A nanobody against a response regulator receiver domain

A leucine on a short helix is the landmark of this binding site. It lies beside a tyrosine, on a surface that continues across a strand to a helix rich in charged residues. The target is a response regulator receiver domain-containing protein from Burkholderiaceae, and the binder is a nanobody of 120 residues. All structures and binding outcomes described here are computed predictions, and none has been measured experimentally.

Target sequence: MLSVLMVEDEKGTAASWQAMCEMRGYATFSAANGKAALGILLANEVDVVVADRKMPDMSGCDLCYSLRNDRRLAEVVFILVSDDPSPPAFLYCDAILHKPLAASMLISEIDRIVAERDVNGRRKAARVAGLRY

Starting nanobody: QVQLVETGGGLVQAGGSLRLSCAASGNISSINAMGWFRQAPGKQRELVAAIFRFGSTNYADSVKGRFTISRDNTKGSVYLQMNSLKPEDTAVYYCAASVPYSDGDPGIYWGRGTQVTVSS

Modelled complex:
Amino acid sequence: MLSVLMVEDEKGTAASWQAMCEMRGYATFSAANGKAALGILLANEVDVVVADRKMPDMSGCDLCYSLRNDRRLAEVVFILVSDDPSPPAFLYCDAILHKPLAASMLISEIDRIVAERDVNGRRKAARVAGLRY
Amino acid sequence: QVQLVETGGGLVQAGGSLRLSCAASGNISSINAMGWFRQAPGKQRELVAAIFRFGSTNYADSVKGRFTISRDNTKGSVYLQMNSLKPEDTAVYYCAASVPYSDGDPGIYWGRGTQVTVSS
């Protein structure tokens, strides 16, 4: 079962996205800020983080960079959500999605990324075992 | 360690097209995302397009619908198809690649850049 952590300080938005993820069959967590998010990530197996770019104290980019610098968390899928029409100059995440963002668009992107991650994982395993796809 | 080499820049008239290519070499299996940045004289370097490790893309608003980033996973290459070029697209274009901490020294690796000049 895949698990998704929503990092968003607006509770209505987080609850809406959690509900749609749970309907898709994902387990969910939520955090209102980056410090809370890190606590959840260290205590649980989280597959995907969806984080707002703009958050108090620690931006979504800062959170992503923190994950990439921790060997335990460096492979976590990270989706950044932004309301700025200009994309951040940021290459450490796995996707940037722009507000306004329908929950169906978020789920579709999570599904696509997870499917691609699973394909890449099978290719790596086959190479270690000497198999080819 | 990743090395990036850009090709495909040049002079083109407004409304024309160019295709930029970036070849990665070295430890290409450690690359997370690749992208294209540009810098015009007197301006800050800005992201033009990015393609992330699982295929998601993102574009600067000024290039949406005109530019397309793509990636050849087997070659470690990234491309930028630039259509409907405007004089304001004139800049040095840089290929960039990110390496996460889990695969060695984290960082952004840069190519030398290729000049794109769009005449009116």

Numbering runs sequentially along each chain and follows no antibody scheme. The landmark, target Leu91, touches the nanobody's framework and all three of its binding loops, CDR1, CDR2 and CDR3. Each design is made from, and compared with, the best one so far, called the reference.

The first design carries Ser102Glu in CDR3, and predicted affinity is essentially unchanged. The serine only grazes target Arg68, Arg71 and Ala74, and the glutamate makes no lasting contact. Nearby arginines do not guarantee a salt bridge, perhaps because an exposed carboxylate is already well solvated. The starting sequence remains the reference.

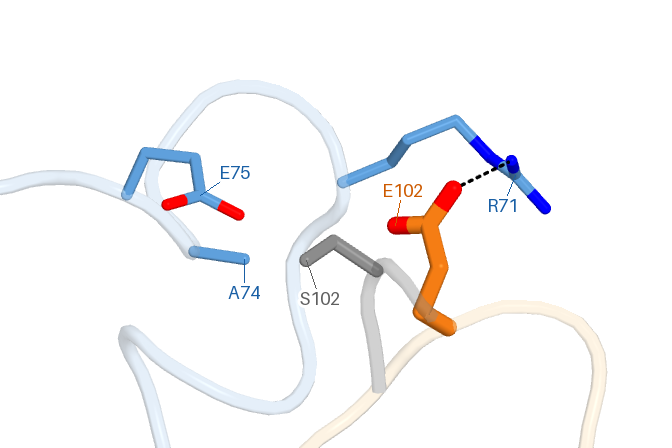
Ser102Glu beside target Arg71, Ala74 and Glu75, with the old side chain in gray, the new one in orange and target residues in blue. Each close-up shows one of several predicted models, with close polar atoms joined by dashes; a bond that most other predictions lack is treated as absent in the text.

Arg53Glu, in CDR2, is predicted to destabilize the complex severely. Although the arginine lies near the like charge of target Arg68, it forms salt bridges with target Glu75 and Asp94 and a hydrogen bond to the Glu75 backbone. The mutant cannot be placed reliably on the target, so its contacts are unknown. Setting a negative charge between acidic partners probably turns attraction into repulsion, and the arginine stays.

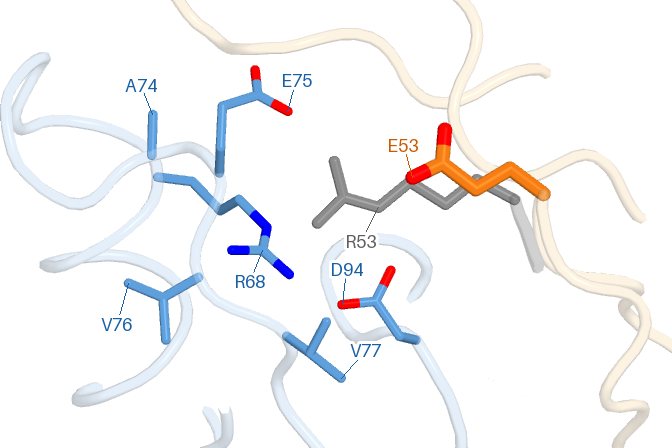
Arg53Glu, laid onto the reference pose, with target Arg68, Glu75 and Asp94.

With Asn32Tyr in CDR1, the modelled interaction gets stronger. The asparagine hydrogen-bonds to the backbone of target Tyr92. The tyrosine gives up that bond, lies against target Arg68, and hydrogen-bonds to Glu75 and the backbone of Ala74. Its ring offers a flat surface for the arginine, and its length appears to bring new polar partners within reach. This design becomes the reference.

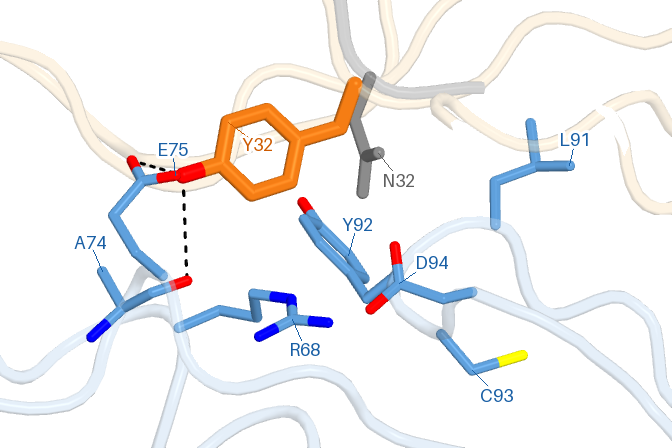
Asn32Tyr with target Arg68, Ala74, Glu75 and Tyr92.

Predicted binding is much weaker after Ser56Gln in CDR2. The serine sits against target Ala95 and hydrogen-bonds to Glu109 and Arg112 on the charged helix, whereas the mutant yields no dependable model of the complex. Glutamine can also donate and accept hydrogen bonds, so the likely difficulty is fitting its longer side chain where a small hydroxyl already reaches its partners. Serine is retained.

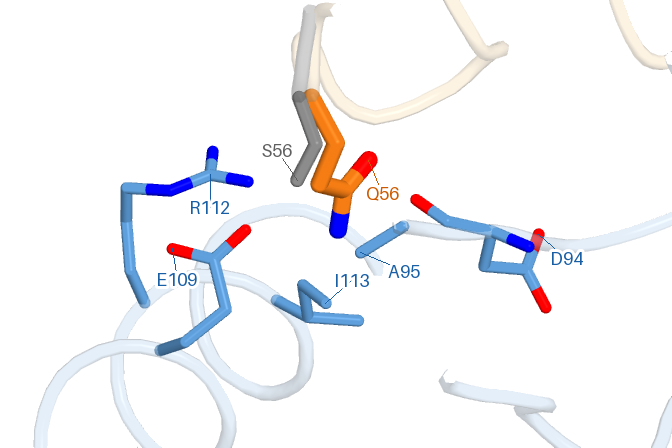
Ser56Gln, superimposed on the reference pose, with target Ala95, Glu109 and Arg112.

Phe54Leu, also in CDR2, lowers predicted affinity. The phenylalanine covers target Asp94, Ile113, Glu116 and Arg117, while its backbone hydrogen-bonds to Arg112. Leucine preserves the contacts with the helix but loses Asp94. Binder Arg53 also stops resting against Asp94, and CDR3 contacts shift around target Arg68 and Arg71. A broad ring seems to span this surface better than a branched side chain, and the mutation is discarded.

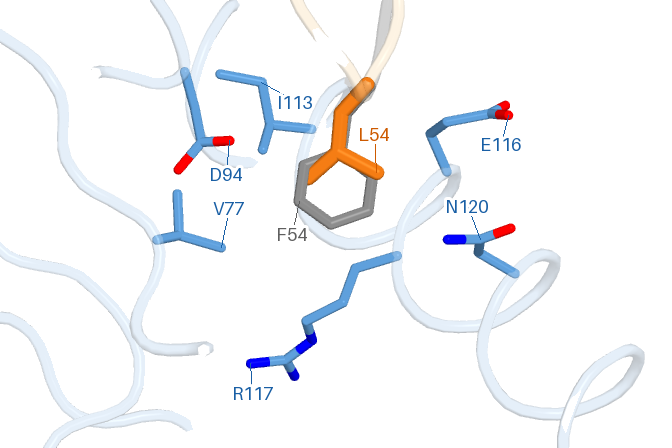
Phe54Leu with target Asp94, Ile113, Glu116 and Arg117.

The CDR3 mutation Pro100Ile leaves predicted binding about as it was. Proline rests against target Arg68, while isoleucine only brushes Arg68, Ala74 and Glu75. Elsewhere, binder Tyr32 gains hydrogen bonds to target Arg68 and Asp94 and touches Tyr92, but binder Phe52 loses contact with Leu91. These changes may offset one another, and the reference stands.

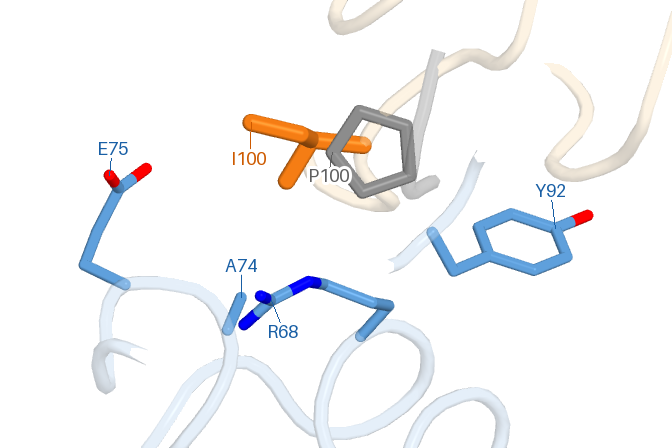
Pro100Ile near target Arg68, Ala74, Glu75 and Tyr92.

Pro100Val makes no appreciable difference to predicted affinity. Valine keeps the proline's contact with target Arg68 and adds Tyr92, and binder Tyr32 makes the same new contacts as in the isoleucine design. The proline ring thus appears dispensable, but a longer list of contacts need not mean a better design. Proline is kept.

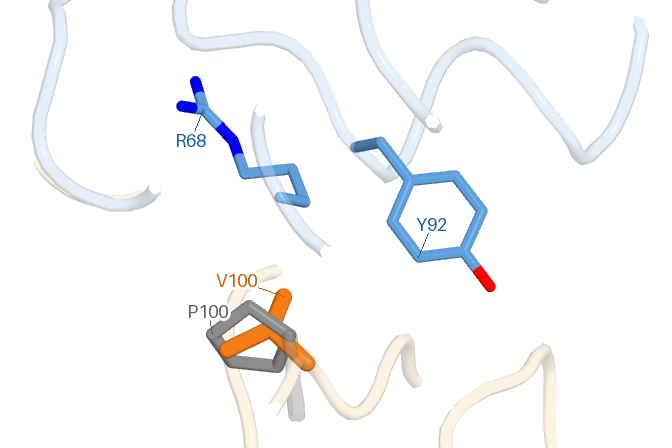
Pro100Val with target Arg68 and Tyr92.

For Ser98Thr in CDR3, the modelled interaction is about as strong as in the reference. Both side chains have a hydroxyl, and both residues hydrogen-bond to the backbone of target Leu91 while touching Leu91 and Tyr92. The extra methyl group seems to be tolerated, although binder Ile108 loses its contact with Leu91. The mutation is not carried forward.

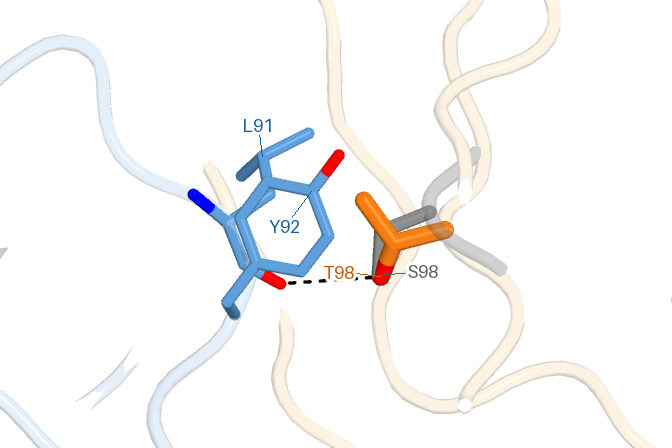
Ser98Thr with target Leu91 and Tyr92.

Tyr59Phe, at the end of CDR2, is predicted to stabilize the complex. The tyrosine makes only glancing contact with target Pro87, and the phenylalanine, which lacks its hydroxyl, has no persistent target contact. These contacts do not explain the gain. The design becomes the reference, now carrying both Tyr32 and Phe59.

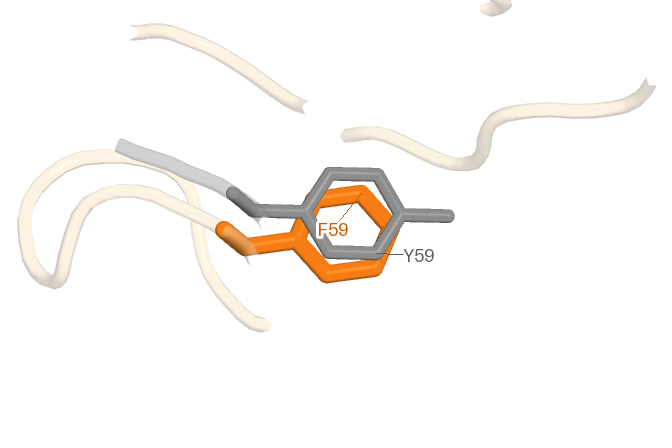
Tyr59Phe, with no target residue close enough to be drawn.

Predicted affinity falls sharply with Phe52Trp in CDR2. The phenylalanine lies along target Leu91, Cys93, Asp94, Ala95 and Ile96, at the heart of the site. Tryptophan adds a hydrogen bond to the Cys93 backbone but no longer touches Leu91. Binder Arg53, Asn58 and Pro100 also lose their packing against target Asp94, Ile96 and Arg68, respectively. The larger ring probably disturbs the fit of the surrounding interface, so phenylalanine stays.

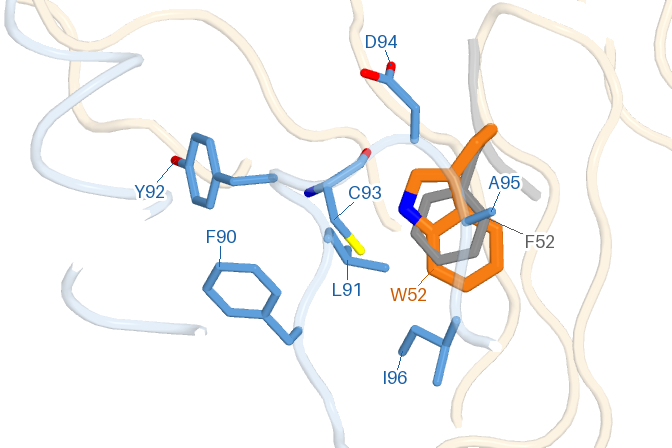
Phe52Trp with target Leu91, Cys93, Asp94, Ala95 and Ile96.

Asn58Tyr in CDR2 has little effect on predicted binding. In the current reference, the asparagine hydrogen-bonds to target Ser86 and His98 and touches Ile96. Tyrosine replaces those bonds with packing against Pro87, Pro88 and His98, and still touches Ile96, while binder Tyr101 loses a hydrogen bond to target Arg71. This looks like an even trade of polar for nonpolar contact, and the reference is unchanged.

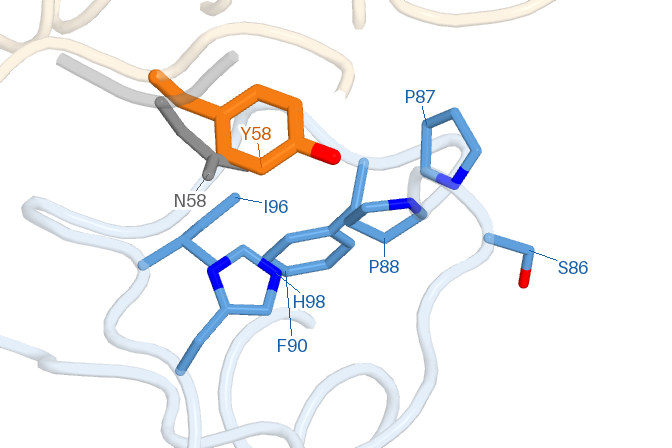
Asn58Tyr with target Ser86, Pro87, Pro88, Ile96 and His98.

The modelled interaction gets weaker with Ile108Phe in CDR3. Isoleucine nestles against target Pro88, Leu91 and Tyr92, but phenylalanine reaches only Leu91. Framework Phe37 of the binder loses its contact with that leucine, and binder Tyr101 loses hydrogen bonds to target Arg68 and Arg71. A rigid, flat ring apparently follows the contour of the short helix less well than a branched side chain. Isoleucine is retained.

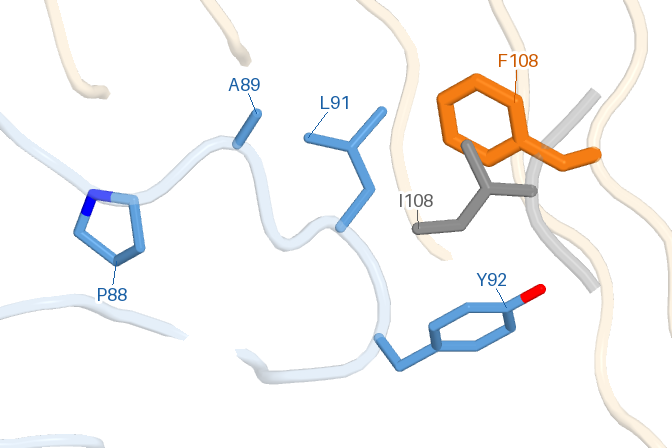
Ile108Phe with target Pro88, Leu91 and Tyr92.

Ser98Leu is predicted to destabilize the complex greatly. Leucine still touches target Leu91 and Tyr92, but the hydrogen bond to the Leu91 backbone disappears, as does the packing of binder Arg53 against target Asp94. Since threonine keeps the bond and is tolerated, the hydroxyl probably matters even among these hydrophobic neighbors, although leucine's extra bulk may also contribute. The mutation is dropped.

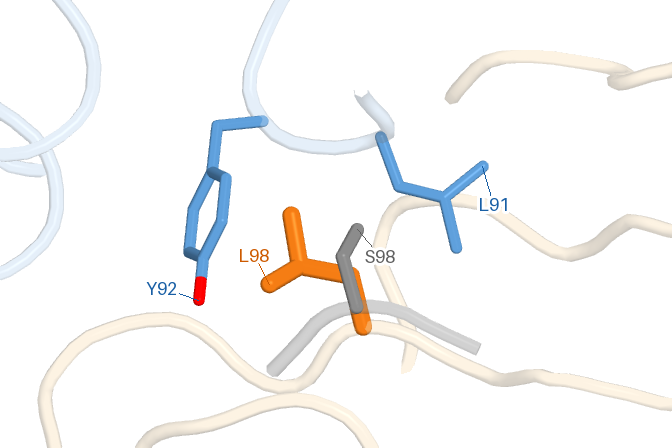
Ser98Leu with target Leu91 and Tyr92.

With Tyr32Glu, predicted binding is far weaker. The tyrosine engages target Arg68, Ala74 and Glu75, while the glutamate design has no trustworthy placement from which to read contacts. A carboxylate might in principle pair with Arg68, but it would also lie near Glu75. Repulsion there, along with loss of the ring, is a plausible cause, and tyrosine stays.

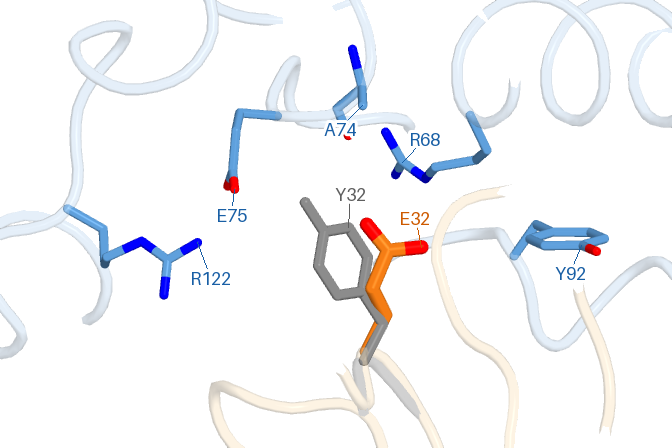
Tyr32Glu, overlaid on the reference pose, with target Arg68, Ala74 and Glu75.

Tyr32Asn restores the starting residue while keeping Phe59, and predicted affinity is lower. Asparagine hydrogen-bonds to the backbone of target Leu91 and Cys93 in place of the tyrosine's contacts with Arg68, Ala74 and Glu75. Binder Tyr101 also loses its packing against target Arg71. Tyrosine is therefore favored at position 32 with either residue at position 59, and it is kept.

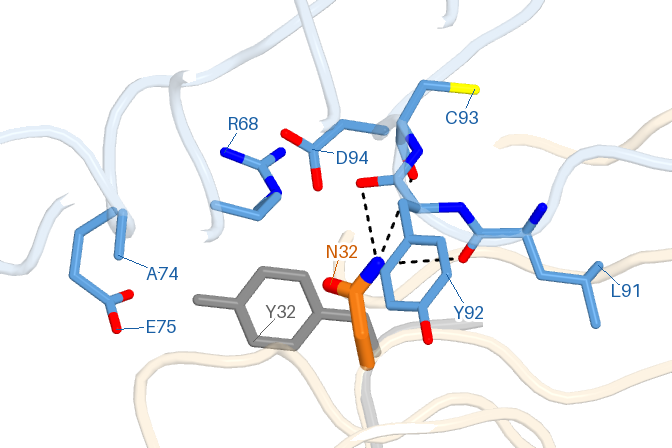
Tyr32Asn with target Arg68, Ala74, Glu75, Leu91 and Cys93.

Phe54Tyr is predicted neither to stabilize nor to destabilize the complex appreciably. Like phenylalanine, tyrosine covers target Asp94, Ile113, Glu116 and Arg117 and keeps the backbone hydrogen bond to Arg112. Set beside the leucine result, this suggests that the aromatic ring is the useful feature and the hydroxyl is optional. The reference keeps phenylalanine.

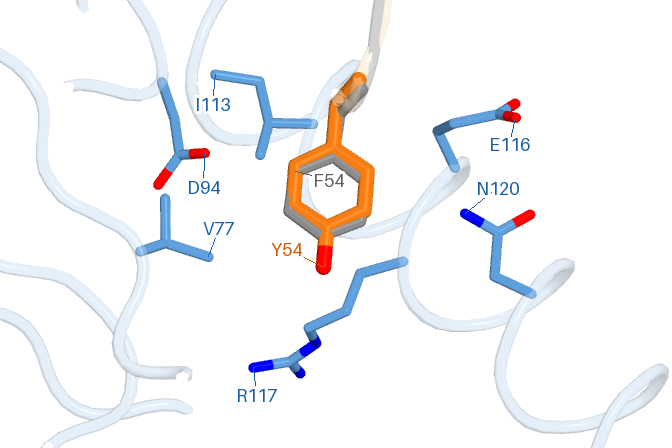
Phe54Tyr with target Asp94, Ile113, Glu116 and Arg117.

The best design overall combines Asn32Tyr and Tyr59Phe. Its interface is modelled with confidence, and its predicted binding is stronger than that of the starting nanobody.

Final nanobody: QVQLVETGGGLVQAGGSLRLSCAASGNISSIYAMGWFRQAPGKQRELVAAIFRFGSTNFADSVKGRFTISRDNTKGSVYLQMNSLKPEDTAVYYCAASVPYSDGDPGIYWGRGTQVTVSS

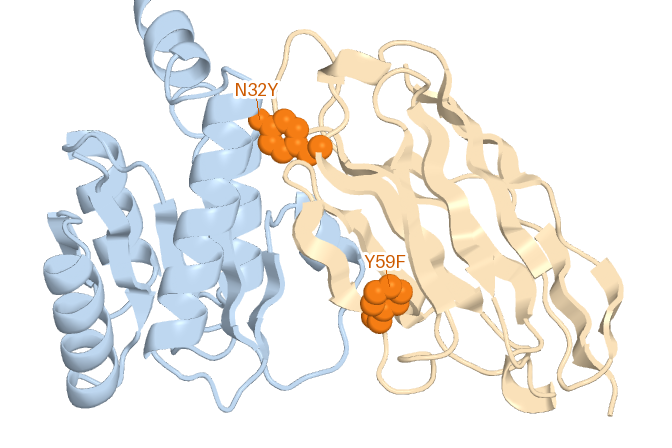
The whole final complex, with the target in pale blue, the nanobody in pale orange and the changed side chains, Tyr32 and Phe59, as orange spheres.

The predictions favor a binder that fits closely around target Leu91 and the stretch running to Ile96. This calls for phenylalanine at binder position 52, a branched isoleucine at 108 and a small hydroxyl residue, serine or threonine, at 98. Against the charged helix, they favor phenylalanine or tyrosine at 54 and a compact serine at 56. Around target Glu75, they favor Arg53, which also pairs with Asp94, and Tyr32, which also rests against Arg68. Phenylalanine is preferred at 59 for reasons the contacts do not reveal, while positions 58, 100 and 102 accept the alternatives tried without gain.

The changes to avoid, on these predictions, are negative charge at 32 or 53, extra bulk at 52, 56 or 108, loss of the ring at 32 or 54, and a large nonpolar side chain in place of the hydroxyl at 98.